# Fitting a helical minibinder to plant prefoldin subunit 1

This site on prefoldin subunit 1 from land plants (Embryophyta) mixes exposed hydrophobic side chains with charges of both signs. A binder has to cover the former without leaving the latter short of water or polar partners. All structures and outcomes here come from a structural model and have not been verified by experiment.

Target sequence: MGFSAIAWHKVQVQMRNKEGDKKRAYLTLEELRQLSDDTNTYKSIGRTFVLEPKSALMEEQEQKLKDSETAIASLQTSKEYLEKQMAEVENNLRELLQQDPTLTRQIMSMSV

Starting binder sequence: MPEGRSPEEIIIPIIILMRQLRRMERIYSAVEARAEEKGEGDDEEEEEEEEVLRELEEEMEELAEELAELMEQLKAALS

Structure prediction before any mutation:
Amino acid sequence: MGFSAIAWHKVQVQMRNKEGDKKRAYLTLEELRQLSDDTNTYKSIGRTFVLEPKSALMEEQEQKLKDSETAIASLQTSKEYLEKQMAEVENNLRELLQQDPTLTRQIMSMSV
Amino acid sequence: MPEGRSPEEIIIPIIILMRQLRRMERIYSAVEARAEEKGEGDDEEEEEEEEVLRELEEEMEELAEELAELMEQLKAALS
């Protein structure tokens, strides 16, 4: 019995969180691009702009987007592995029940 | 009948929970896909969808914990 239902659930929660991170980074990039696109001469009064320029903000968000995509891909692989383990455990449990056709019928009727 | 739980008495609830968790994951994915399709939708709609996703995650956590306990009981019964 190698399947961990808790690990399977945690992977799904982590994927949800990383999808949220990805969406936020994407939307922030869209906002930044929109500002730049409309005013090639868009300027704030900003000595703070010199300290944290728009390009640096976009680079941070691009890195965050890339990191989120990488994490989602890794989590998707883990999810697929855990789903395979779940299916194997279910099959093993069904084989244990082959000695009792009444229990097998009961299990099959539950899928409806 | 048996003084302790037989493996069969533990296996049936395990399979029920595994199927329910897979069903809930499918529902979760469908809600999530619908939310992404709308993108910049109504803030009120987006909040409702996230609440549904949170509720599903909580239910799935409870079921995952119950399934883990049943798996431990089965392991003990097969020892």

The binder has two helices joined by a loop. Each mutant edits the running best, initially the starting design, and is compared with it. Edited residues belong to the binder, and the residues they contact belong to the target.

## 1. I15V

Ile15, in helix 1, packs against target Leu93 and Arg94. Shortening it to valine is predicted to impair binding, and the model cannot place the mutant reliably. Valine is one carbon smaller, so it probably leaves a gap in this hydrophobic contact.

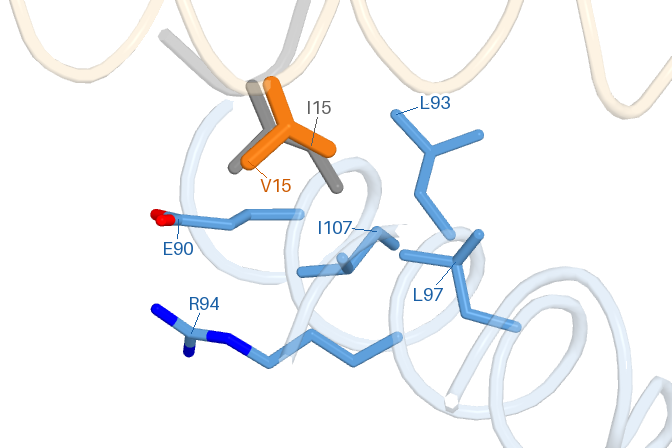
I15V beside target Leu93, Arg94 and Leu97, with the old side chain gray, the new one orange and target residues blue. The close-ups each come from a single predicted structure, whose polar contacts are dashed; the description keeps to bonds found in a majority of the models.

## 2. I11L and E57N

Ile11 in helix 1 rests on target Leu93, Leu96 and Leu97, while Glu57 in helix 2 forms a salt bridge with Arg16. Predicted affinity is lower, and the binding geometry becomes uncertain. Leucine branches differently and asparagine has no charge, so either poorer packing or the missing ion pair could be responsible.

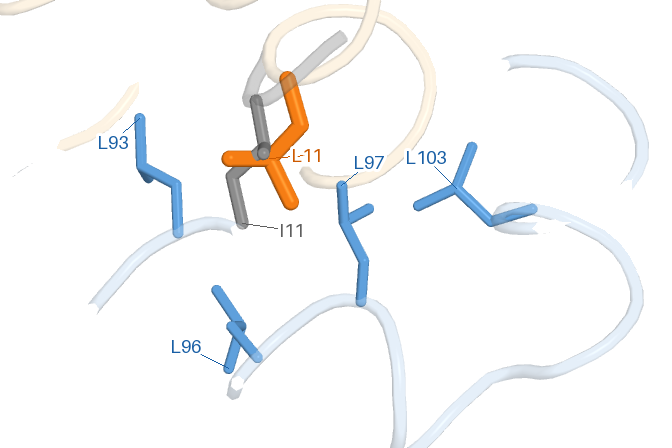
I11L with target Leu93, Leu96, Leu97 and Leu103.

## 3. E32H and E65Q

Glu32 in helix 1 only grazes target Arg16, and Glu65 in helix 2 has no lasting contact. The mutant is a much better predicted binder and becomes the running best.

His32 packs on Arg16 and hydrogen-bonds to target Glu19, while Gln65 brushes Ile6. Binder Glu57 adds a backbone hydrogen bond with target His9, and binder Met60 meets target Trp8. Histidine plausibly suits an acidic neighbor better than glutamate does, though the two edits are not tested separately.

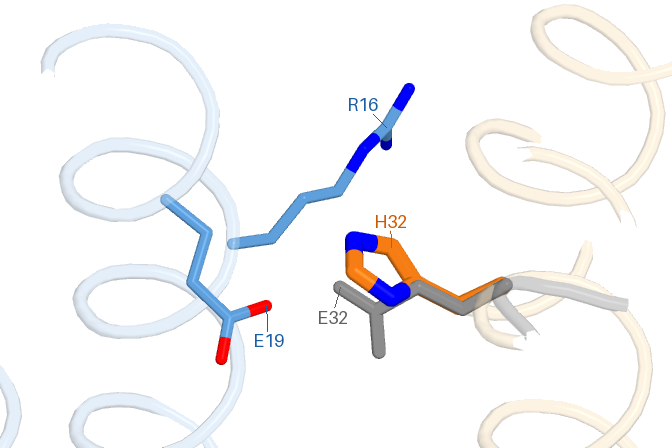
E32H with target Arg16 and Glu19.

## 4. E25N and E57Q

Glu25 in helix 1 packs on target Trp8 and pairs with Lys79, near the like-charged Glu83. Glu57 contacts His9 and Val13 and pairs with Arg16. These edits are predicted to impair binding severely, leaving no dependable pose. Neutral amides can still hydrogen-bond, but cannot form either salt bridge, which may explain the loss.

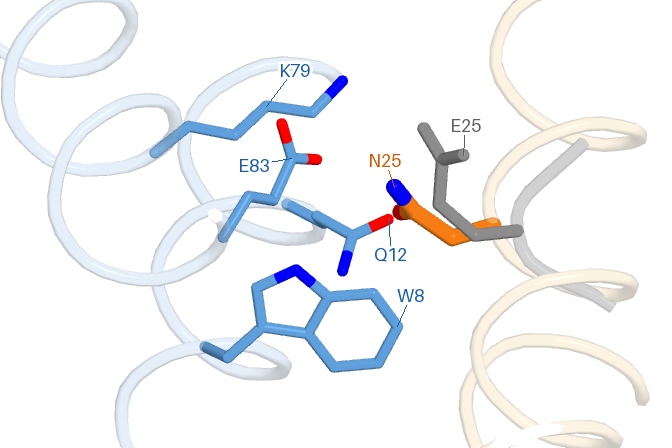
E25N laid onto the earlier design's pose, with target Trp8, Gln12, Lys79 and Glu83.

## 5. E61L

Glu61, in helix 2, lies against target His9. With leucine here, predicted affinity is higher, and the edit joins the running best.

Leu61 keeps the His9 contact, and its nonpolar surface probably covers the ring with less cost in shedding water. Binder Ala64 now packs on target Ile6, while binder Ala68 and Met60 lose their packing on Ile6 and Trp8, respectively.

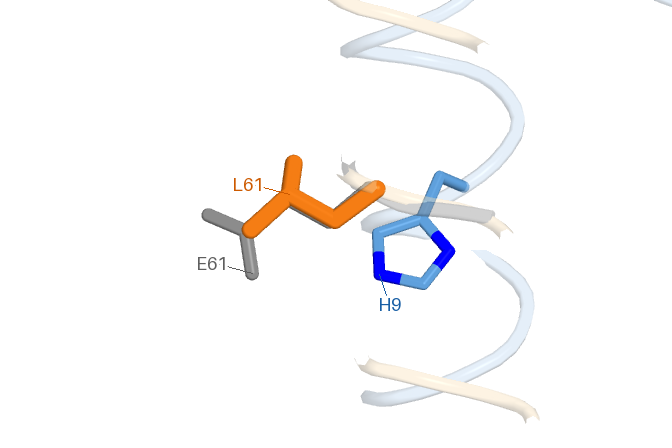
E61L with target His9.

## 6. M18F

Met18, in helix 1, sits against target Met86, Val89 and Glu90. The mutant is a poorer predicted binder. Phe18 retains these neighbors and adds target Phe3, so the contacts alone do not explain the drop. A rigid ring may fit less comfortably than flexible methionine.

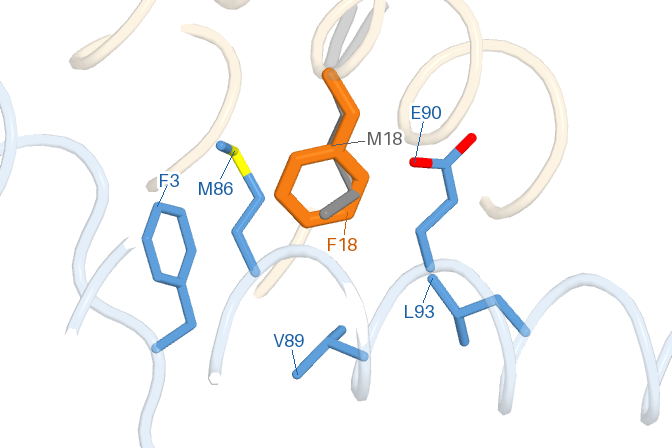
M18F with target Phe3, Met86, Val89, Glu90 and Leu93.

## 7. E40K and L53H

Glu40 in the loop packs on target Leu27, and Leu53 in helix 2 on Arg16. Predicted affinity is about the same, so neither edit is kept. Lys40 only skims Leu27, while His53 maintains the Arg16 contact. Both positions appear tolerant, unless the edits offset each other.

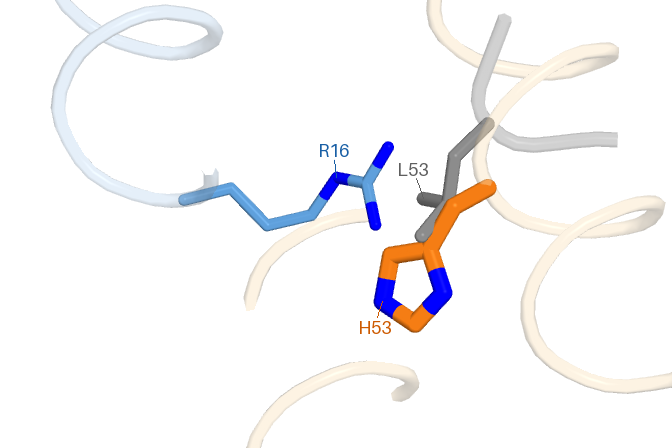
L53H with target Arg16.

## 8. S29N

Ser29, in helix 1, makes slight contact with target Lys79. Asparagine is predicted to impair binding. It touches Lys79 just as lightly, and the contacts offer no clear explanation. Its low helix propensity is one possible cause.

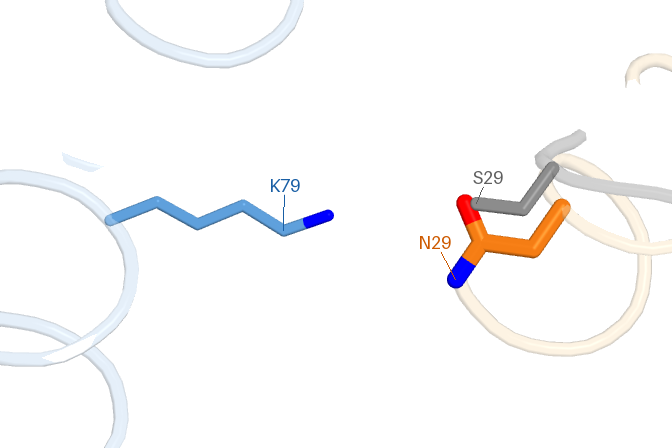
S29N with target Lys79.

## 9. R54M

Arg54, in helix 2, lies just within reach of target Arg16. Predicted binding is essentially unchanged, and the running best stands. Met54 is equally peripheral, which may be why removing a positive charge near Arg16 brings no benefit.

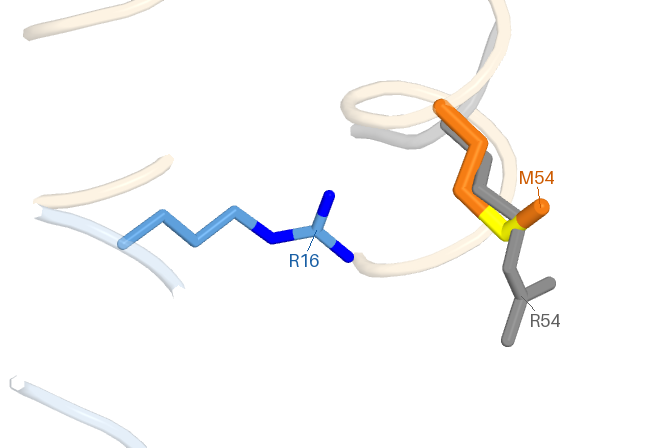
R54M with target Arg16.

## 10. E25V

This edit alone replaces Glu25, which lies on target Trp8 and forms a salt bridge with Lys79. Predicted affinity is far lower, and the model finds no convincing arrangement. Valine, like asparagine in mutant 4, is shorter and uncharged, suggesting that this position needs glutamate's reach, its charge or both.

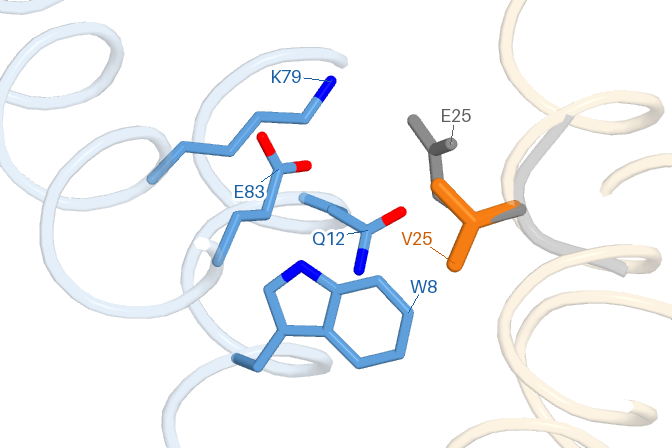
E25V laid onto the earlier design's pose, with target Trp8, Gln12, Lys79 and Glu83.

## 11. E57F and A68L

Glu57 contacts target His9 and Val13 and pairs with Arg16. Ala68, further along helix 2, scarcely reaches Ile6. The mutant is a much poorer predicted binder, with an uncertain pose. As with asparagine and glutamine, phenylalanine gives up the salt bridge at position 57. That is a plausible shared cause, although each comes with a second edit.

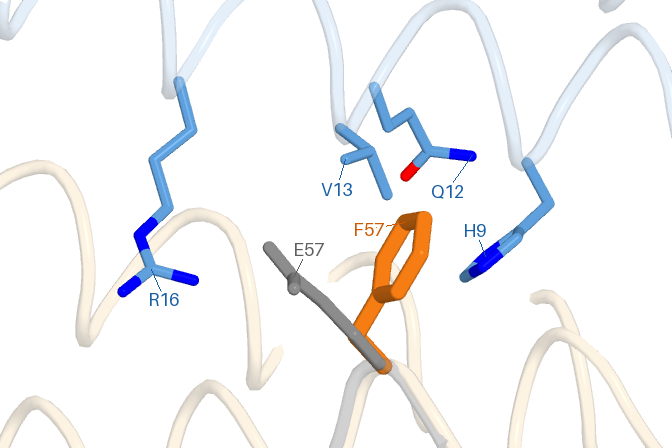
E57F laid onto the earlier design's pose, with target His9, Gln12, Val13 and Arg16.

## 12. E8D and A64D

Glu8 in helix 1 packs on target Leu103, close to the like-charged Asp100. Ala64 in helix 2 fits against Ala5 and Ile6. Together the edits are predicted to impair binding sharply, and no reliable placement emerges. Asp64 would push a charge into a close hydrophobic contact, a likely penalty, though the shorter Asp8 may contribute.

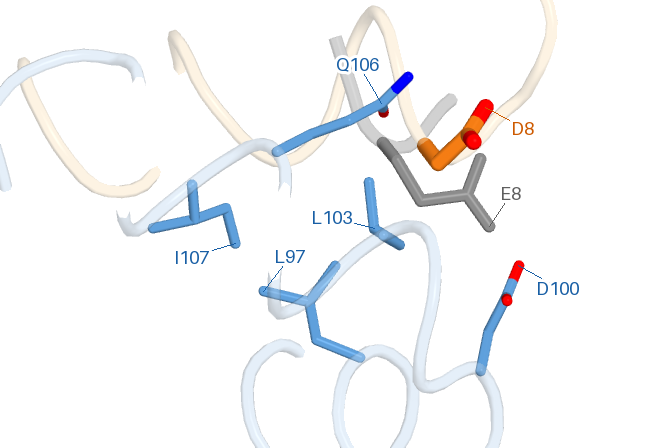
E8D with target Leu97, Asp100 and Leu103.

## 13. L78F

Leu78, at the end of helix 2, brushes target Met1. The mutant is neither a better nor a poorer predicted binder and is set aside. Phe78 packs on target Ile107, but a contact from a helix end that may fray seems to add little.

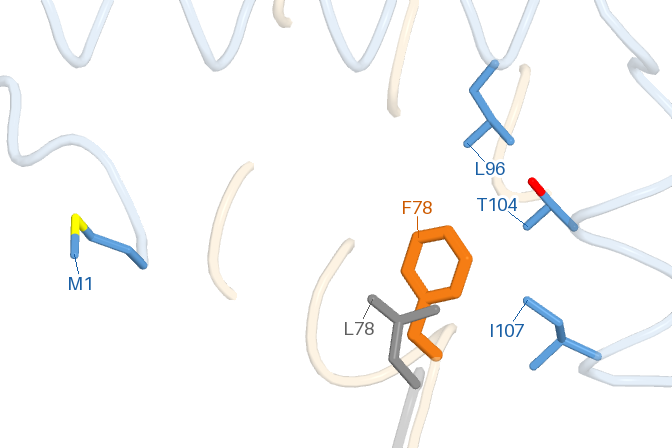
L78F with target Met1, Leu96, Thr104 and Ile107.

## 14. I12F and L61A

Ile12 in helix 1 packs on target Ile107, and Leu61 on His9. Predicted affinity falls. Phe12 finds no steady partner, and Ala61 still touches His9 but has less surface to offer. Binder Ala64 and Gln65 also lose their packing on target Ile6, while binder Ala68 regains it. Either edit could be loosening the fit.

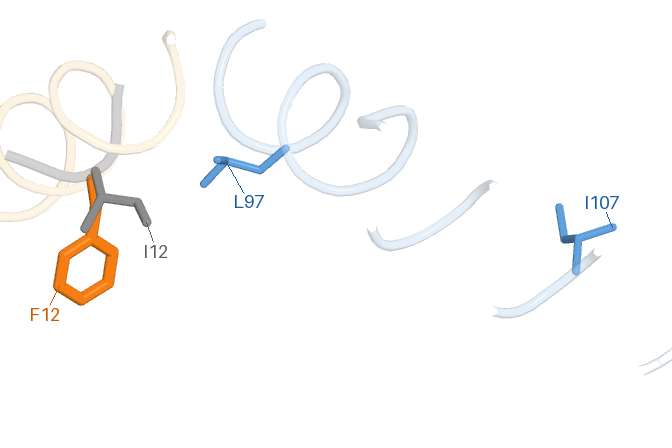
I12F with target Leu97 and Ile107.

## 15. E8Y and Y28S

Glu8 lies on target Leu103 near Asp100, while Tyr28 in helix 1 lightly touches Gln12, Val13 and Arg16. Predicted affinity hardly moves, and the edits are not retained. Tyr8 spreads over Leu97, Asp100 and Leu103 without the charge repulsion, whereas Ser28 loses touch with the target. A gain and a loss may cancel, or both may matter little.

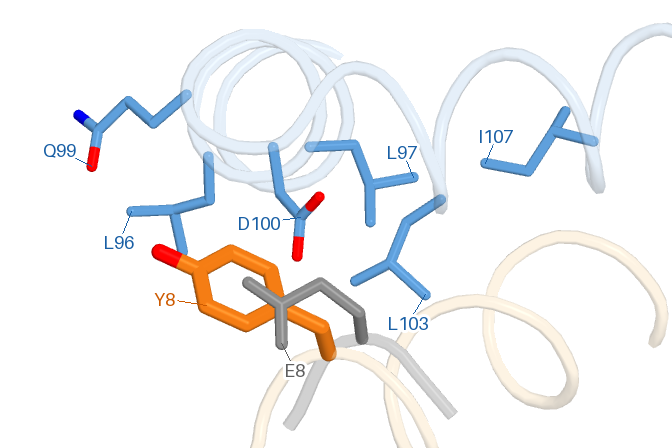
E8Y with target Leu97, Asp100 and Leu103.

## 16. E8M and E50Y

Glu8 again starts beside target Asp100 and Leu103, and Glu50 in helix 2 grazes Arg16. The result is a far poorer predicted binder. The pose shifts, with Met8 on Leu96 and Leu103 and Tyr50 making no stable contact. Since the mutant with Tyr8 tolerates losing that charge, the loss of an acid near Arg16 is a suspect, but the cause remains unresolved.

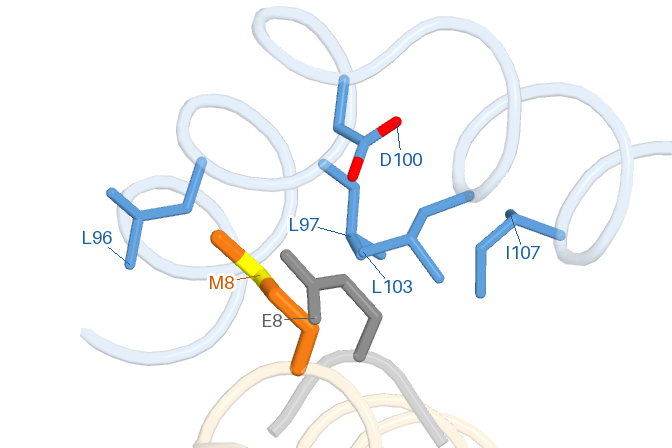
E8M with target Leu96, Leu97, Asp100 and Leu103.

## 17. G39Q and M71F

Gly39 in the loop is barely in contact with target Lys23, and Met71 in helix 2 packs on Met1. The pair leaves predicted binding about level and is not adopted. Gln39 has no regular partner, and Phe71 packs on Val89 instead, apparently trading one hydrophobic contact for another.

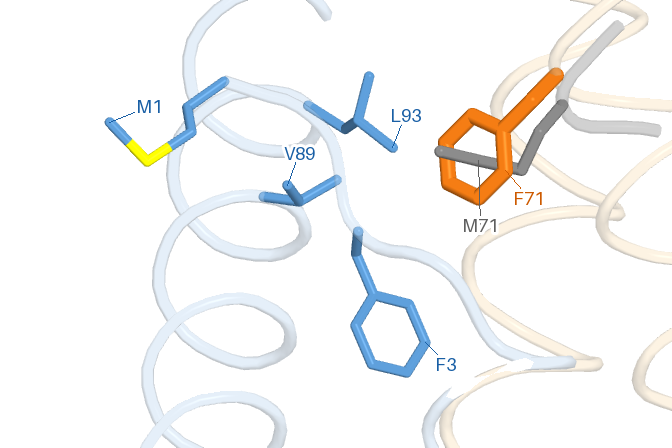
M71F with target Met1, Phe3, Val89 and Leu93.

## 18. Y28T and A68M

Tyr28 skims target Gln12, Val13 and Arg16, and Ala68 just reaches Ile6. These edits are predicted to improve binding, and both enter the running best.

Thr28 packs on Arg16, and Met68 extends across Ser4, Ala5 and Ile6. Binder Glu25 moves its salt bridge from target Lys79 to Arg16, away from Glu83, and binder Glu36 gains a backbone hydrogen bond with target Lys23. Threonine may make room around Arg16 while methionine fills spare space, but neither can be credited alone. Leu68 appears only alongside E57F, so leucine and methionine cannot be compared fairly.

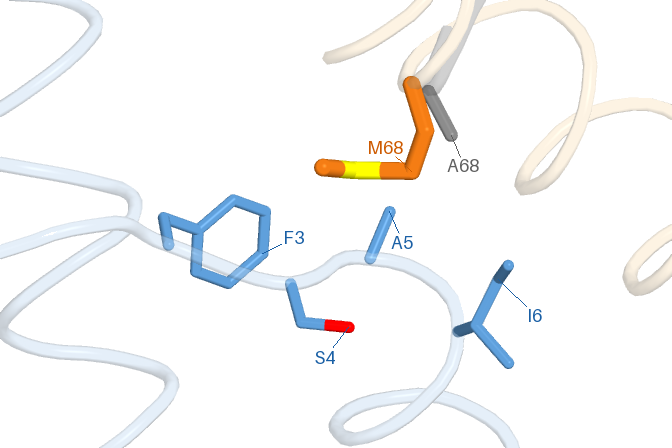
A68M with target Phe3, Ser4, Ala5 and Ile6.

## The resulting design

Mutant 18 is the overall best, carrying Y28T, E32H, E61L, E65Q and A68M. Its interface is modelled with confidence, and its predicted affinity is far higher than that of the starting design.

Final binder sequence: MPEGRSPEEIIIPIIILMRQLRRMERITSAVHARAEEKGEGDDEEEEEEEEVLRELEEEMLELAQELMELMEQLKAALS

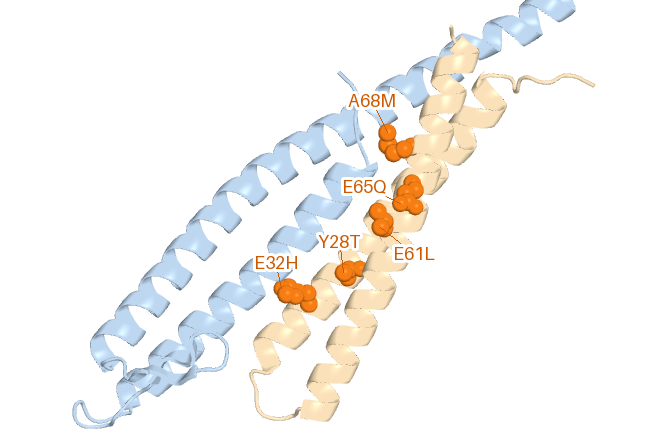
The final complex, with the target pale blue, the binder pale orange and side chains that differ from the start as orange spheres.

## What this target wants

Along helix 1, the predictions favor aliphatic side chains at binder positions 11, 14, 15 and 18, covering target Met86, Val89, Leu93, Leu96 and Leu97. Fit appears to matter more than bulk, since both Val15 and Phe18 lower predicted affinity. Binder Arg19 and Arg22 pair with target Glu90 beside this patch, though neither is tested.

Around target Arg16, the predictions favor glutamates at binder positions 25 and 57, with the most direct evidence at 25. The best design adds compact Thr28 and a hydrogen-bonding His32 facing target Glu19. Along helix 2, they favor leucine at 61 against target His9, and small Ala64 with longer Met68 against target Ala5 and Ile6.

The model argues against neutralizing Glu25 or Glu57, shortening Ile15, placing asparagine at 29 and, less certainly, burying a charge at 64. The edits tried at the margins, including positions 39, 40, 54 and 78, bring no predicted gain.